# Reading a Minibinder's Interface on a Nuclear Transport Factor 2 Family Protein

The target is a nuclear transport factor 2 family protein from a Betaproteobacteria bacterium.

Target sequence: MEEGMVKRFLFFAALAAIAAPGHAATMEDEVRAVFDKYIAIQNAHDLKSMRSILADSPDLLWISRGKPIWGREAALKNIEERYKGTWRIDVDKKELRVISVSRRVAQVYAPTQLTVGEPGVEPARNRVYINLMMVKKPEGWQIVSILPILVPPQ

Starting binder, 67 residues: MSEEEIERLFRQLIIAQRILALIEAAKDSDDEDDEEDLKYYIKQFGTDNPRDALEKILNEDGDIDLF

Computed backbone of the complex, before any changes:
């Protein structure tokens, strides 16, 4: 007990110094955690979890197939259609960037490969740069817009 | 459309995204910094209607490769 207690106490003291960075952790760490969750939700085709990370705002924007989709529920209805077929996002984590727009507004720039196909159709791979905006709300960081830019081959 | 025009349009779309996000942040905040950031971006962008600007780009320049 004594030896284990001393080691745990020293561990907690060191963790407390690091834990201050946990609450003083940069916007980047918090935003990246939500973005990783977004990607996992997308790859699981999990509409329920997607609803929880999208802002409930009539001004929420998801650009899909060149069209602006406004509002969380319309965006969820649109992505539900994609989930009926092949839909997978693989992120180039080395090139992912978090940009502070303001104290409560962040942009994620993420080069990805999007694999997409209708049910029963051989899927295609596309290079897509995701530009995604988040706002820090009392309940945490939430996604307020998603702009996928298609990168032509070459 | 030239490569330079395409890049300009994408920058405008991203700036419109930032303005929309700043508006959303300002909805539930009394923080003067949030309002000053919004004013700065609107002034730099040259419009106070980012939704209309974004829809014009998407509707008029349908050759922009968006997924």

Structures and outcomes alike are a model's computed view of the interface; none of it is measured in a lab.

## Helix 1 against the target's strands

What happens if R18K, A21Q and E24I on the binder's helix 1 join E55K on helix 3? In the starting design, R18 hydrogen-bonds to the target's Q107 and packs on its V101 and M133. A21 also packs on M133. E24 bonds to the target's S57 and forms a salt bridge with K137, though it sits near the like-charged D59. E55 packs on the target's P68 and W70 and hydrogen-bonds to W70.

The design is predicted to bind much more weakly, so the start remains the current lead. The model settles on no reliable placement for any of the four new side chains. Losing E24's negative charge opposite K137 is one plausible cause, but the mutations can't be separated.

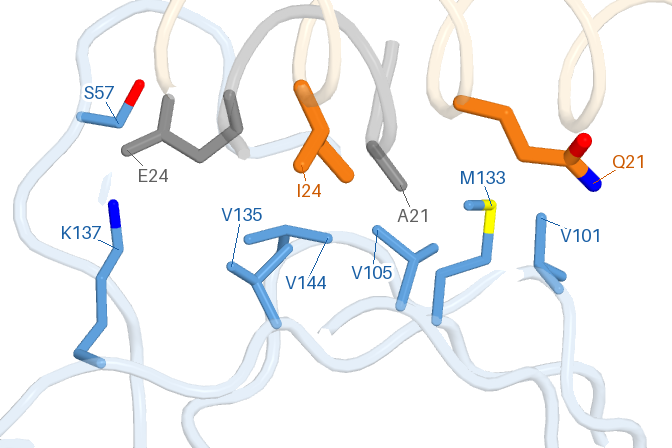
Close-up of E24I and A21Q, with old side chains in gray, new ones in orange and the target's S57, V101, V105, M133, V135, K137 and V144 in blue. These views use one predicted model apiece and draw its polar contacts as dashes; a bond that most other predictions lack is treated as absent in the text.

Does helix 1 notice a smaller change, I14V? The binder's I14 packs on the target's N131.

Predicted binding is essentially unchanged, and the lead stays as it was. V14 packs on the target's L15 instead of N131. Valine is only slightly smaller than isoleucine and just as greasy, which probably explains the small effect.

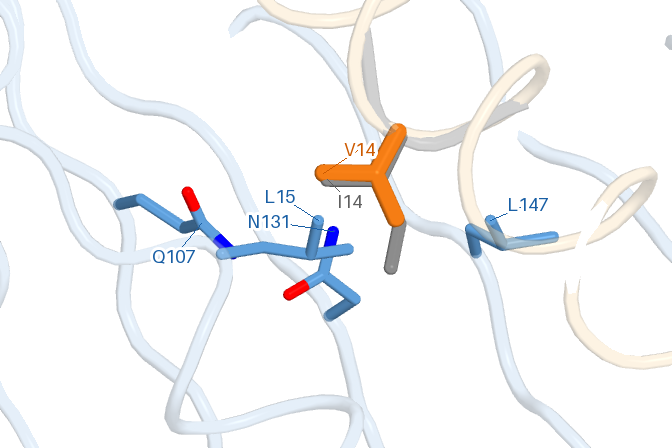
Close-up of I14V, the old binder laid onto the new pose, with the target's L15, Q107, N131 and L147.

Now take four mutations spread along the chain: L20A, D37N, D65E and F67K. The binder's L20 packs on the target's W70, and D37 on helix 2 packs on S102. Near the C-terminus, D65 pairs backbone to backbone with the target's L150 and packs on it. F67, the last residue, pairs the same way with R65 and P148, and its ring packs among W87, L114, V116, N126, V128 and P148.

Predicted binding is plainly weaker, and none of the four is kept. The pose shifts: A20 reaches the target's L61 rather than W70, N37 only grazes V101 and S102, and E65 and K67 hold no steady contact. A likely contributor is the charged lysine, a poor match for the mostly greasy surroundings of F67.

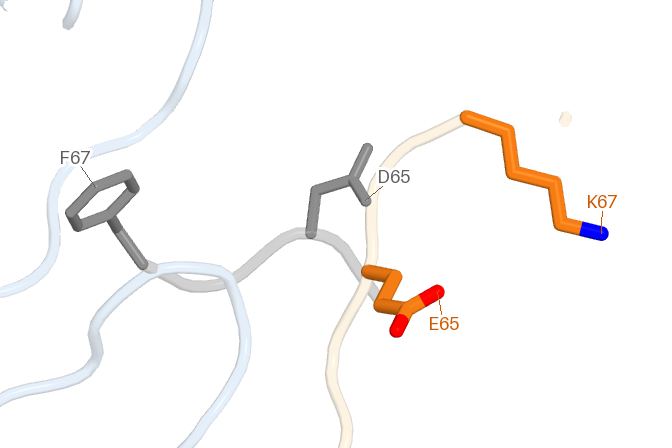
Close-up of F67K and D65E, the old binder laid onto the new pose, with no target residue close enough to be drawn.

What if position 20 stays greasy and only changes shape, as in L20I? L20 still packs on the target's W70 in the current lead.

The model sees no real difference, so the lead keeps L20. I20 packs on W70 too. The two side chains match in size and greasiness, which fits the result.

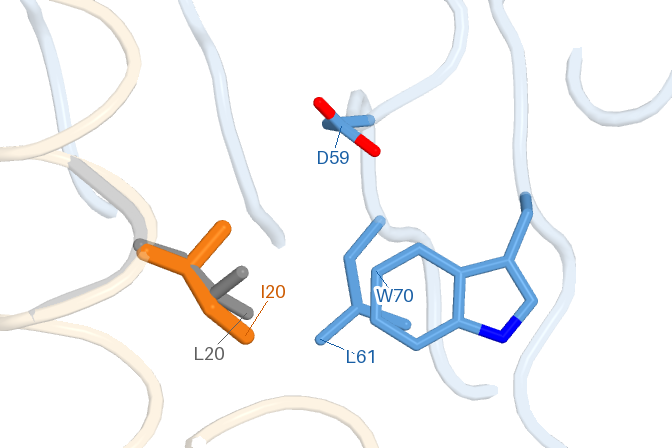
Close-up of L20I with the target's D59, L61 and W70.

## The first loop and the C-terminal tail

Can a residue that touches nothing matter? D30 lies in the loop after the binder's helix 1 and makes no steady contact with the target. The mutation is D30P.

This design is predicted to bind more tightly, and it becomes the current lead, carrying D30P forward. P30 itself only brushes the target's R104, while the neighboring S29 gains a hydrogen bond from its backbone to R104. The contacts explain little directly; proline's stiffness may help steady the loop.

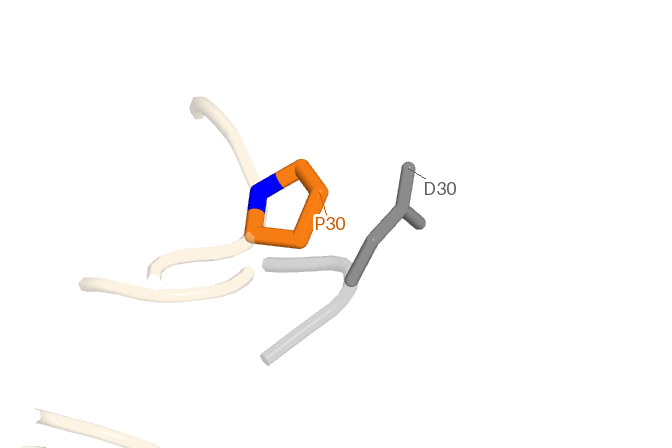
Close-up of D30P, with no target residue close enough to be drawn.

Next come R51K on helix 3 and D65V in the tail. The binder's R51 forms a salt bridge with the target's D59 and packs on W70. D65 packs on L150 and pairs with it backbone to backbone. Would you keep both?

Predicted binding is stronger again, and both mutations join the lead. K51 keeps the salt bridge with D59 and the packing on W70. V65 packs on the target's I63, L147 and P148, and its backbone now pairs with G66. A greasy valine probably suits those neighbors better than a charged aspartate, though the two mutations were never tested apart.

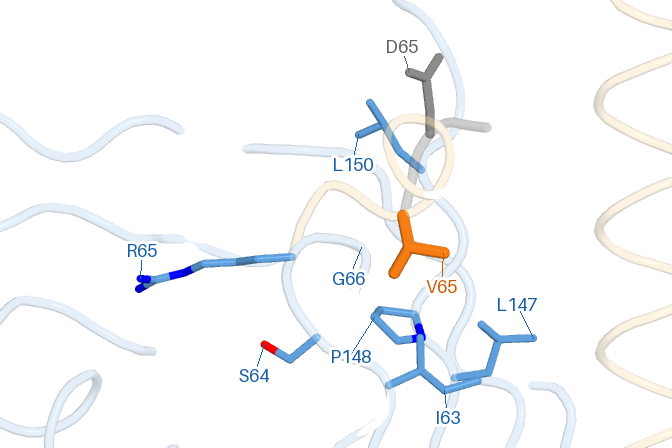
Close-up of D65V with the target's I63, S64, R65, G66, L147, P148 and L150.

How does the lead take Q17M, A21W, D34N and F67D together? The side chain of Q17, on helix 1, hydrogen-bonds to the target's N131, including its backbone, and to S145. A21 packs on M133. D34, on helix 2, forms a salt bridge with R104 and bonds to S102. F67 now makes backbone hydrogen bonds to S64 and R82, with its ring against L114, V116, N126, V128, P148 and L150.

The design is predicted to bind far more weakly, and the lead stands. No new side chain gets a dependable position, so there are no contacts to compare. Putting a negative charge where F67's ring sat is a likely problem, but it shares the blame with three other changes.

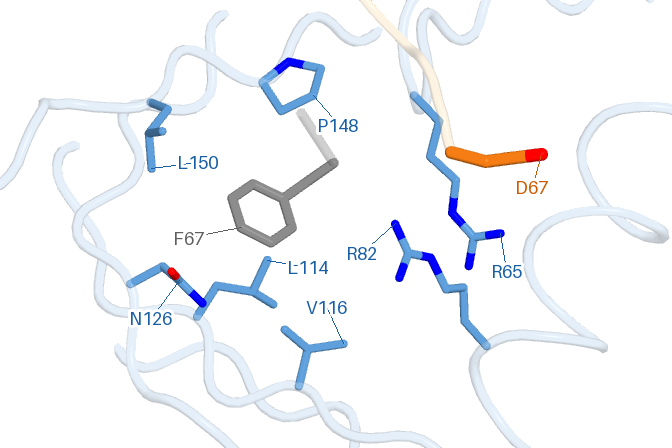
Close-up of F67D, the variant laid onto the earlier design's pose, with the target's R65, R82, L114, V116, N126, P148 and L150.

So does the tail need an aromatic ring at all? F67V tests that alone, trimming the side chain while leaving it greasy.

Predicted binding barely moves, and the lead keeps F67. V67 retains the backbone hydrogen bonds to the target's S64 and R82 and packs on L114, V128 and P148, but no longer on V116, N126 or L150. Being greasy seems to matter more here than being large or aromatic.

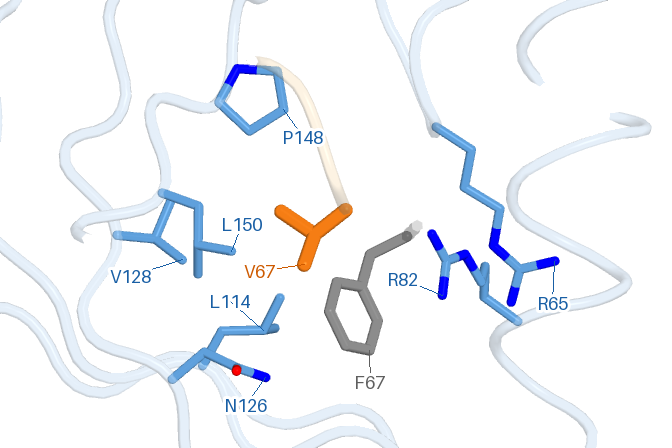
Close-up of F67V with the target's R65, R82, L114, N126, V128, P148 and L150.

## Along helix 1 and onto helix 3

Consider F10I, R18T and A25S on helix 1, with L58Y on helix 3. The binder's F10 packs on the target's L147 and I149. R18 bonds to Q107 and packs on V101 and M133. A25 makes a backbone hydrogen bond to R104, and L58 packs on I63, G66 and P68.

Much weaker predicted binding is the result, and the lead is unchanged. I10 keeps only I149, T18 keeps only M133, and S25 packs on V135 without the bond to R104. Y58 holds its old neighbors and adds K67. Threonine is shorter than arginine and uncharged, so the lost bond to Q107 may be part of the cost.

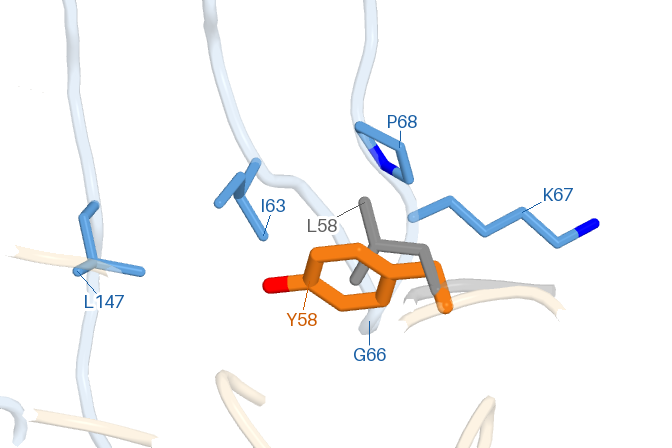
Close-up of L58Y with the target's I63, G66, K67, P68 and L147.

Could a longer, charged side chain do better at position 17? This design pairs Q17R with D31E. Q17 bonds to the target's N131 and S145 and packs on M133, S145 and L147, while D31, in the loop, forms a salt bridge with R103.

Again the design is predicted to bind far more weakly, and neither mutation is kept. R17 still bonds to S145 but swaps N131 for the backbones of D59 and V144. E31 pairs with R104 instead of R103. The larger, charged arginine probably fits poorly in glutamine's place, though D31E may contribute.

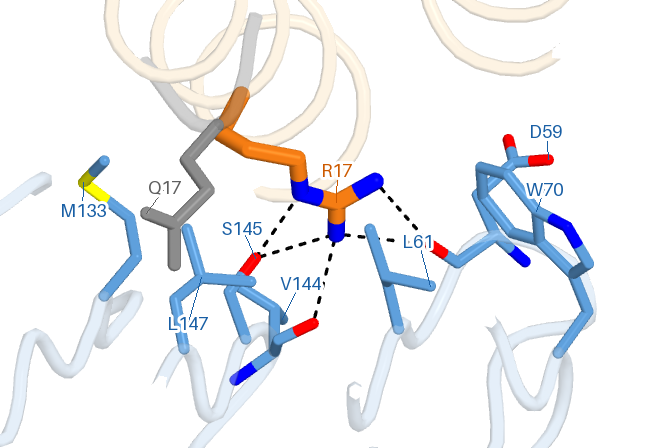
Close-up of Q17R with the target's D59, L61, W70, M133, V144, S145 and L147.

Now four mutations reach from end to end: I6R, F10I, S29G and L66P. The binder's I6 has no steady contact with the target. F10 packs on L147 and I149, S29 hydrogen-bonds to R104 through its backbone and a second contact, and L66 packs on L150.

Predicted binding is stronger, and all four enter the current lead. R6's side chain bonds to the backbone of the target's L150 and packs on P152. I10 keeps I149, G29 keeps the backbone bond to R104, and P66 stays on L150. The polar contact gained by R6 is a plausible source of the gain, but no variant isolates it.

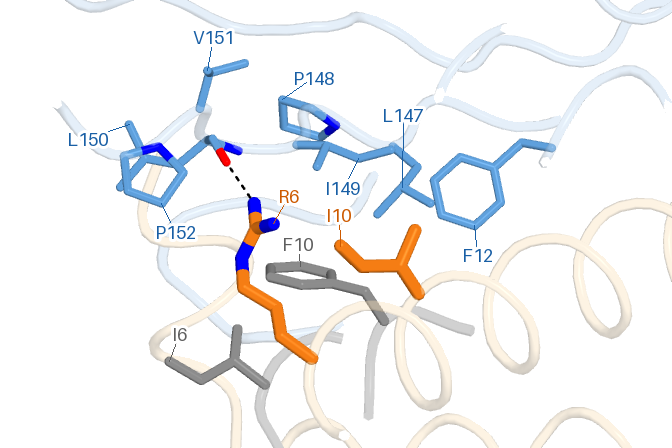
Close-up of F10I and I6R with the target's F12, L147, P148, I149, L150, V151 and P152.

## The acidic edge and its surroundings

What do the binder's acids do? E24I, D28N, D31P and D34N remove four at once. E24 and D28 both form salt bridges with the target's K137, D31 pairs with R103, and D34 pairs with R104. E24 also bonds to S57, and D34 to S102.

The design is predicted to bind far more weakly, leaving the lead untouched. I24 packs on D59, V135 and V144, N28 merely packs on K137, P31 touches nothing steadily, and N34 keeps only its bond to S102. The likely reason is charge: every salt bridge at these positions is gone.

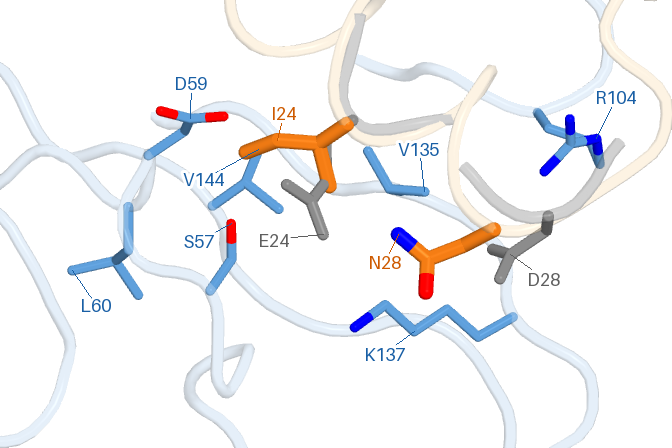
Close-up of E24I and D28N with the target's S57, D59, L60, R104, V135, K137 and V144.

Would gentler swaps pass? Here Q17T joins K51Q, L54I and L58F on helix 3. Q17 still bonds to the target's N131 and S145, and K51 has its salt bridge with D59. L54 packs on L61, I63 and P68, and L58 on I63 and P68.

Predicted binding is weaker, plainly though not drastically, and the lead holds. T17 packs on M133 and S145 without hydrogen bonds. Q51 bonds to D59 but has no charge to offer. I54 trades I63 for W70, and F58 adds G66. The reduced polar and charged contacts are the likelier cost, since the greasy packing largely survives.

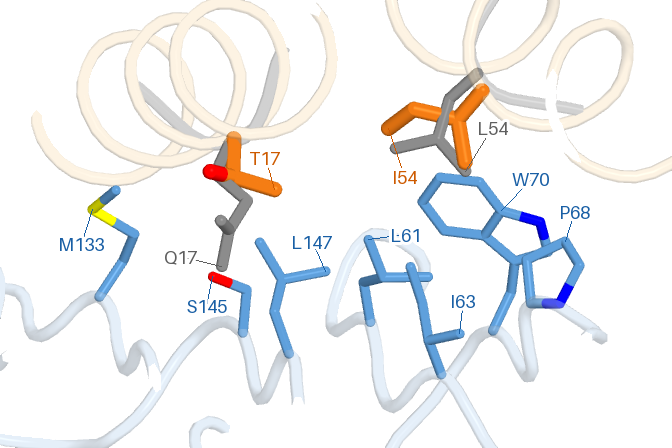
Close-up of Q17T and L54I with the target's L61, I63, P68, W70, M133, S145 and L147.

Do E7L and I10V change anything? The binder's E7 has no steady contact with the target, and I10 packs on I149.

The prediction stays about level, and the lead keeps E7 and I10. L7 still finds no steady partner, and V10 still packs on I149. Valine preserves the greasy character at position 10, which fits the flat result.

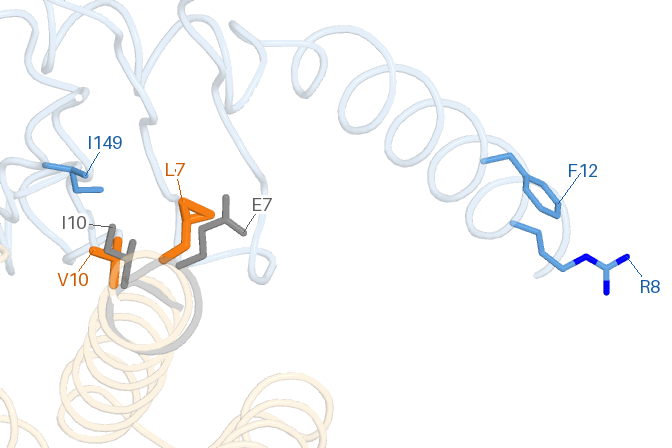
Close-up of I10V and E7L with the target's R8, F12 and I149.

What about A21S, A25V, D28M and D34F? A21 packs on the target's M133. A25 packs on R104 and V135 and gives R104 a backbone hydrogen bond. D28 and D34 hold their salt bridges with K137 and R104.

Predicted binding is much weaker, so the lead does not change. S21 moves to V105, V25 keeps its packing but loses the backbone bond, M28 only packs on K137, and F34 has no steady contact. Swapping two acids for uncharged side chains opposite basic residues probably hurts, though the alanine changes may too.

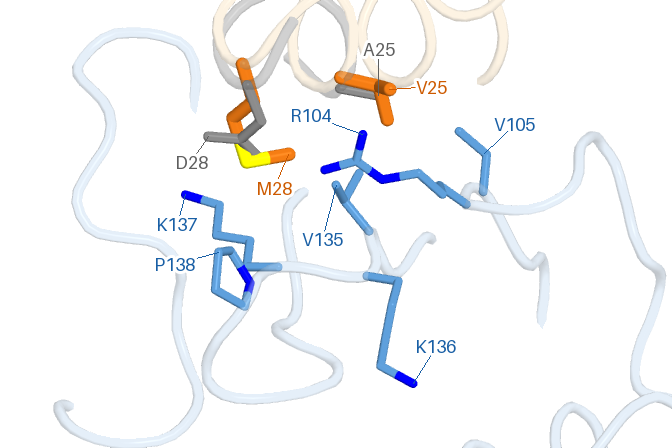
Close-up of A25V and D28M with the target's R104, V105, V135, K136, K137 and P138.

Finally for this edge, A26Q is combined with F67V. The binder's A26 only skims the target's R104, while F67 has its backbone bonds to S64 and R82 and packs on L114, V116, N126, V128 and L150.

Predicted binding is about the same, and the lead keeps A26 and F67. Q26 gains a hydrogen bond to R104, while V67 keeps the backbone bond to R82 and packs on L114 and P148. The gain and the losses may offset each other.

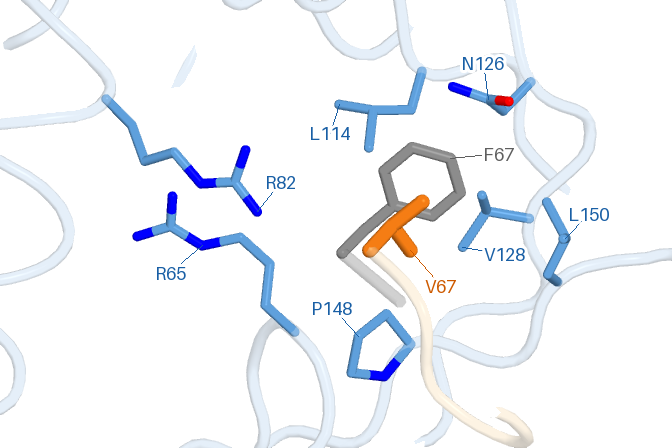
Close-up of F67V with the target's R65, R82, L114, N126, V128, P148 and L150.

The overall best is therefore the lead carrying I6R, F10I, S29G, D30P, R51K, D65V and L66P. It is predicted to bind far more tightly than the start, with a confidently modelled interface.

Best design: MSEEERERLIRQLIIAQRILALIEAAKDGPDEDDEEDLKYYIKQFGTDNPKDALEKILNEDGDIVPF

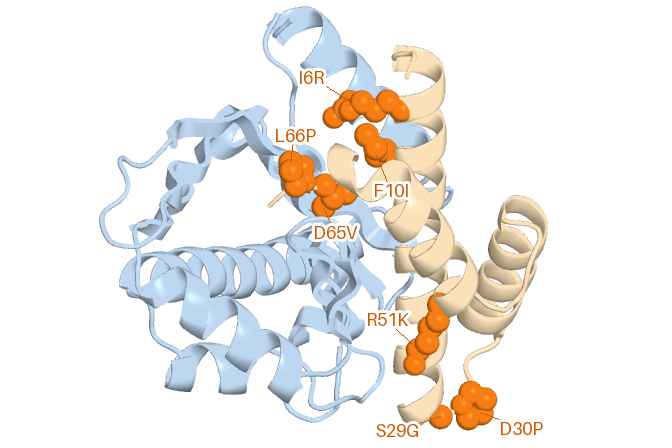
The whole final complex, target pale blue and binder pale orange, with the side chains that differ from the start as orange spheres.

## What this target wants from a binder

The predictions favor acids facing the target's basic patch: E24 and D28 toward K137, D31 toward R103, D34 toward R104. Designs that neutralize any of them fare much worse, though always alongside other mutations. On the other side, a basic residue at 51 suits the target's D59.

At the center of helix 1, the predictions favor Q17, with its bonds to N131 and S145, and R18, with its bond to Q107. Every replacement tried at either position falls in a weaker design, as does every one at A21 and A25, but none was tested alone.

Greasy positions look more forgiving. Valine at 14 and isoleucine at 20 pass alone, position 10 accepts isoleucine or valine in some combinations, and position 67 tolerates valine. The tail also favors valine at 65, near the target's I63, L147 and P148. Charge at 67 is best avoided: lysine and aspartate there both appear in weaker designs. L54 and L58 are safest left as leucine, since their replacements appear only in weaker combinations.

Finally, residues at the margins deserve attention. D30P helps by itself in the predictions despite scant contact, and R6 offers a polar hold on the target's L150 backbone, although its share of the gain remains unresolved.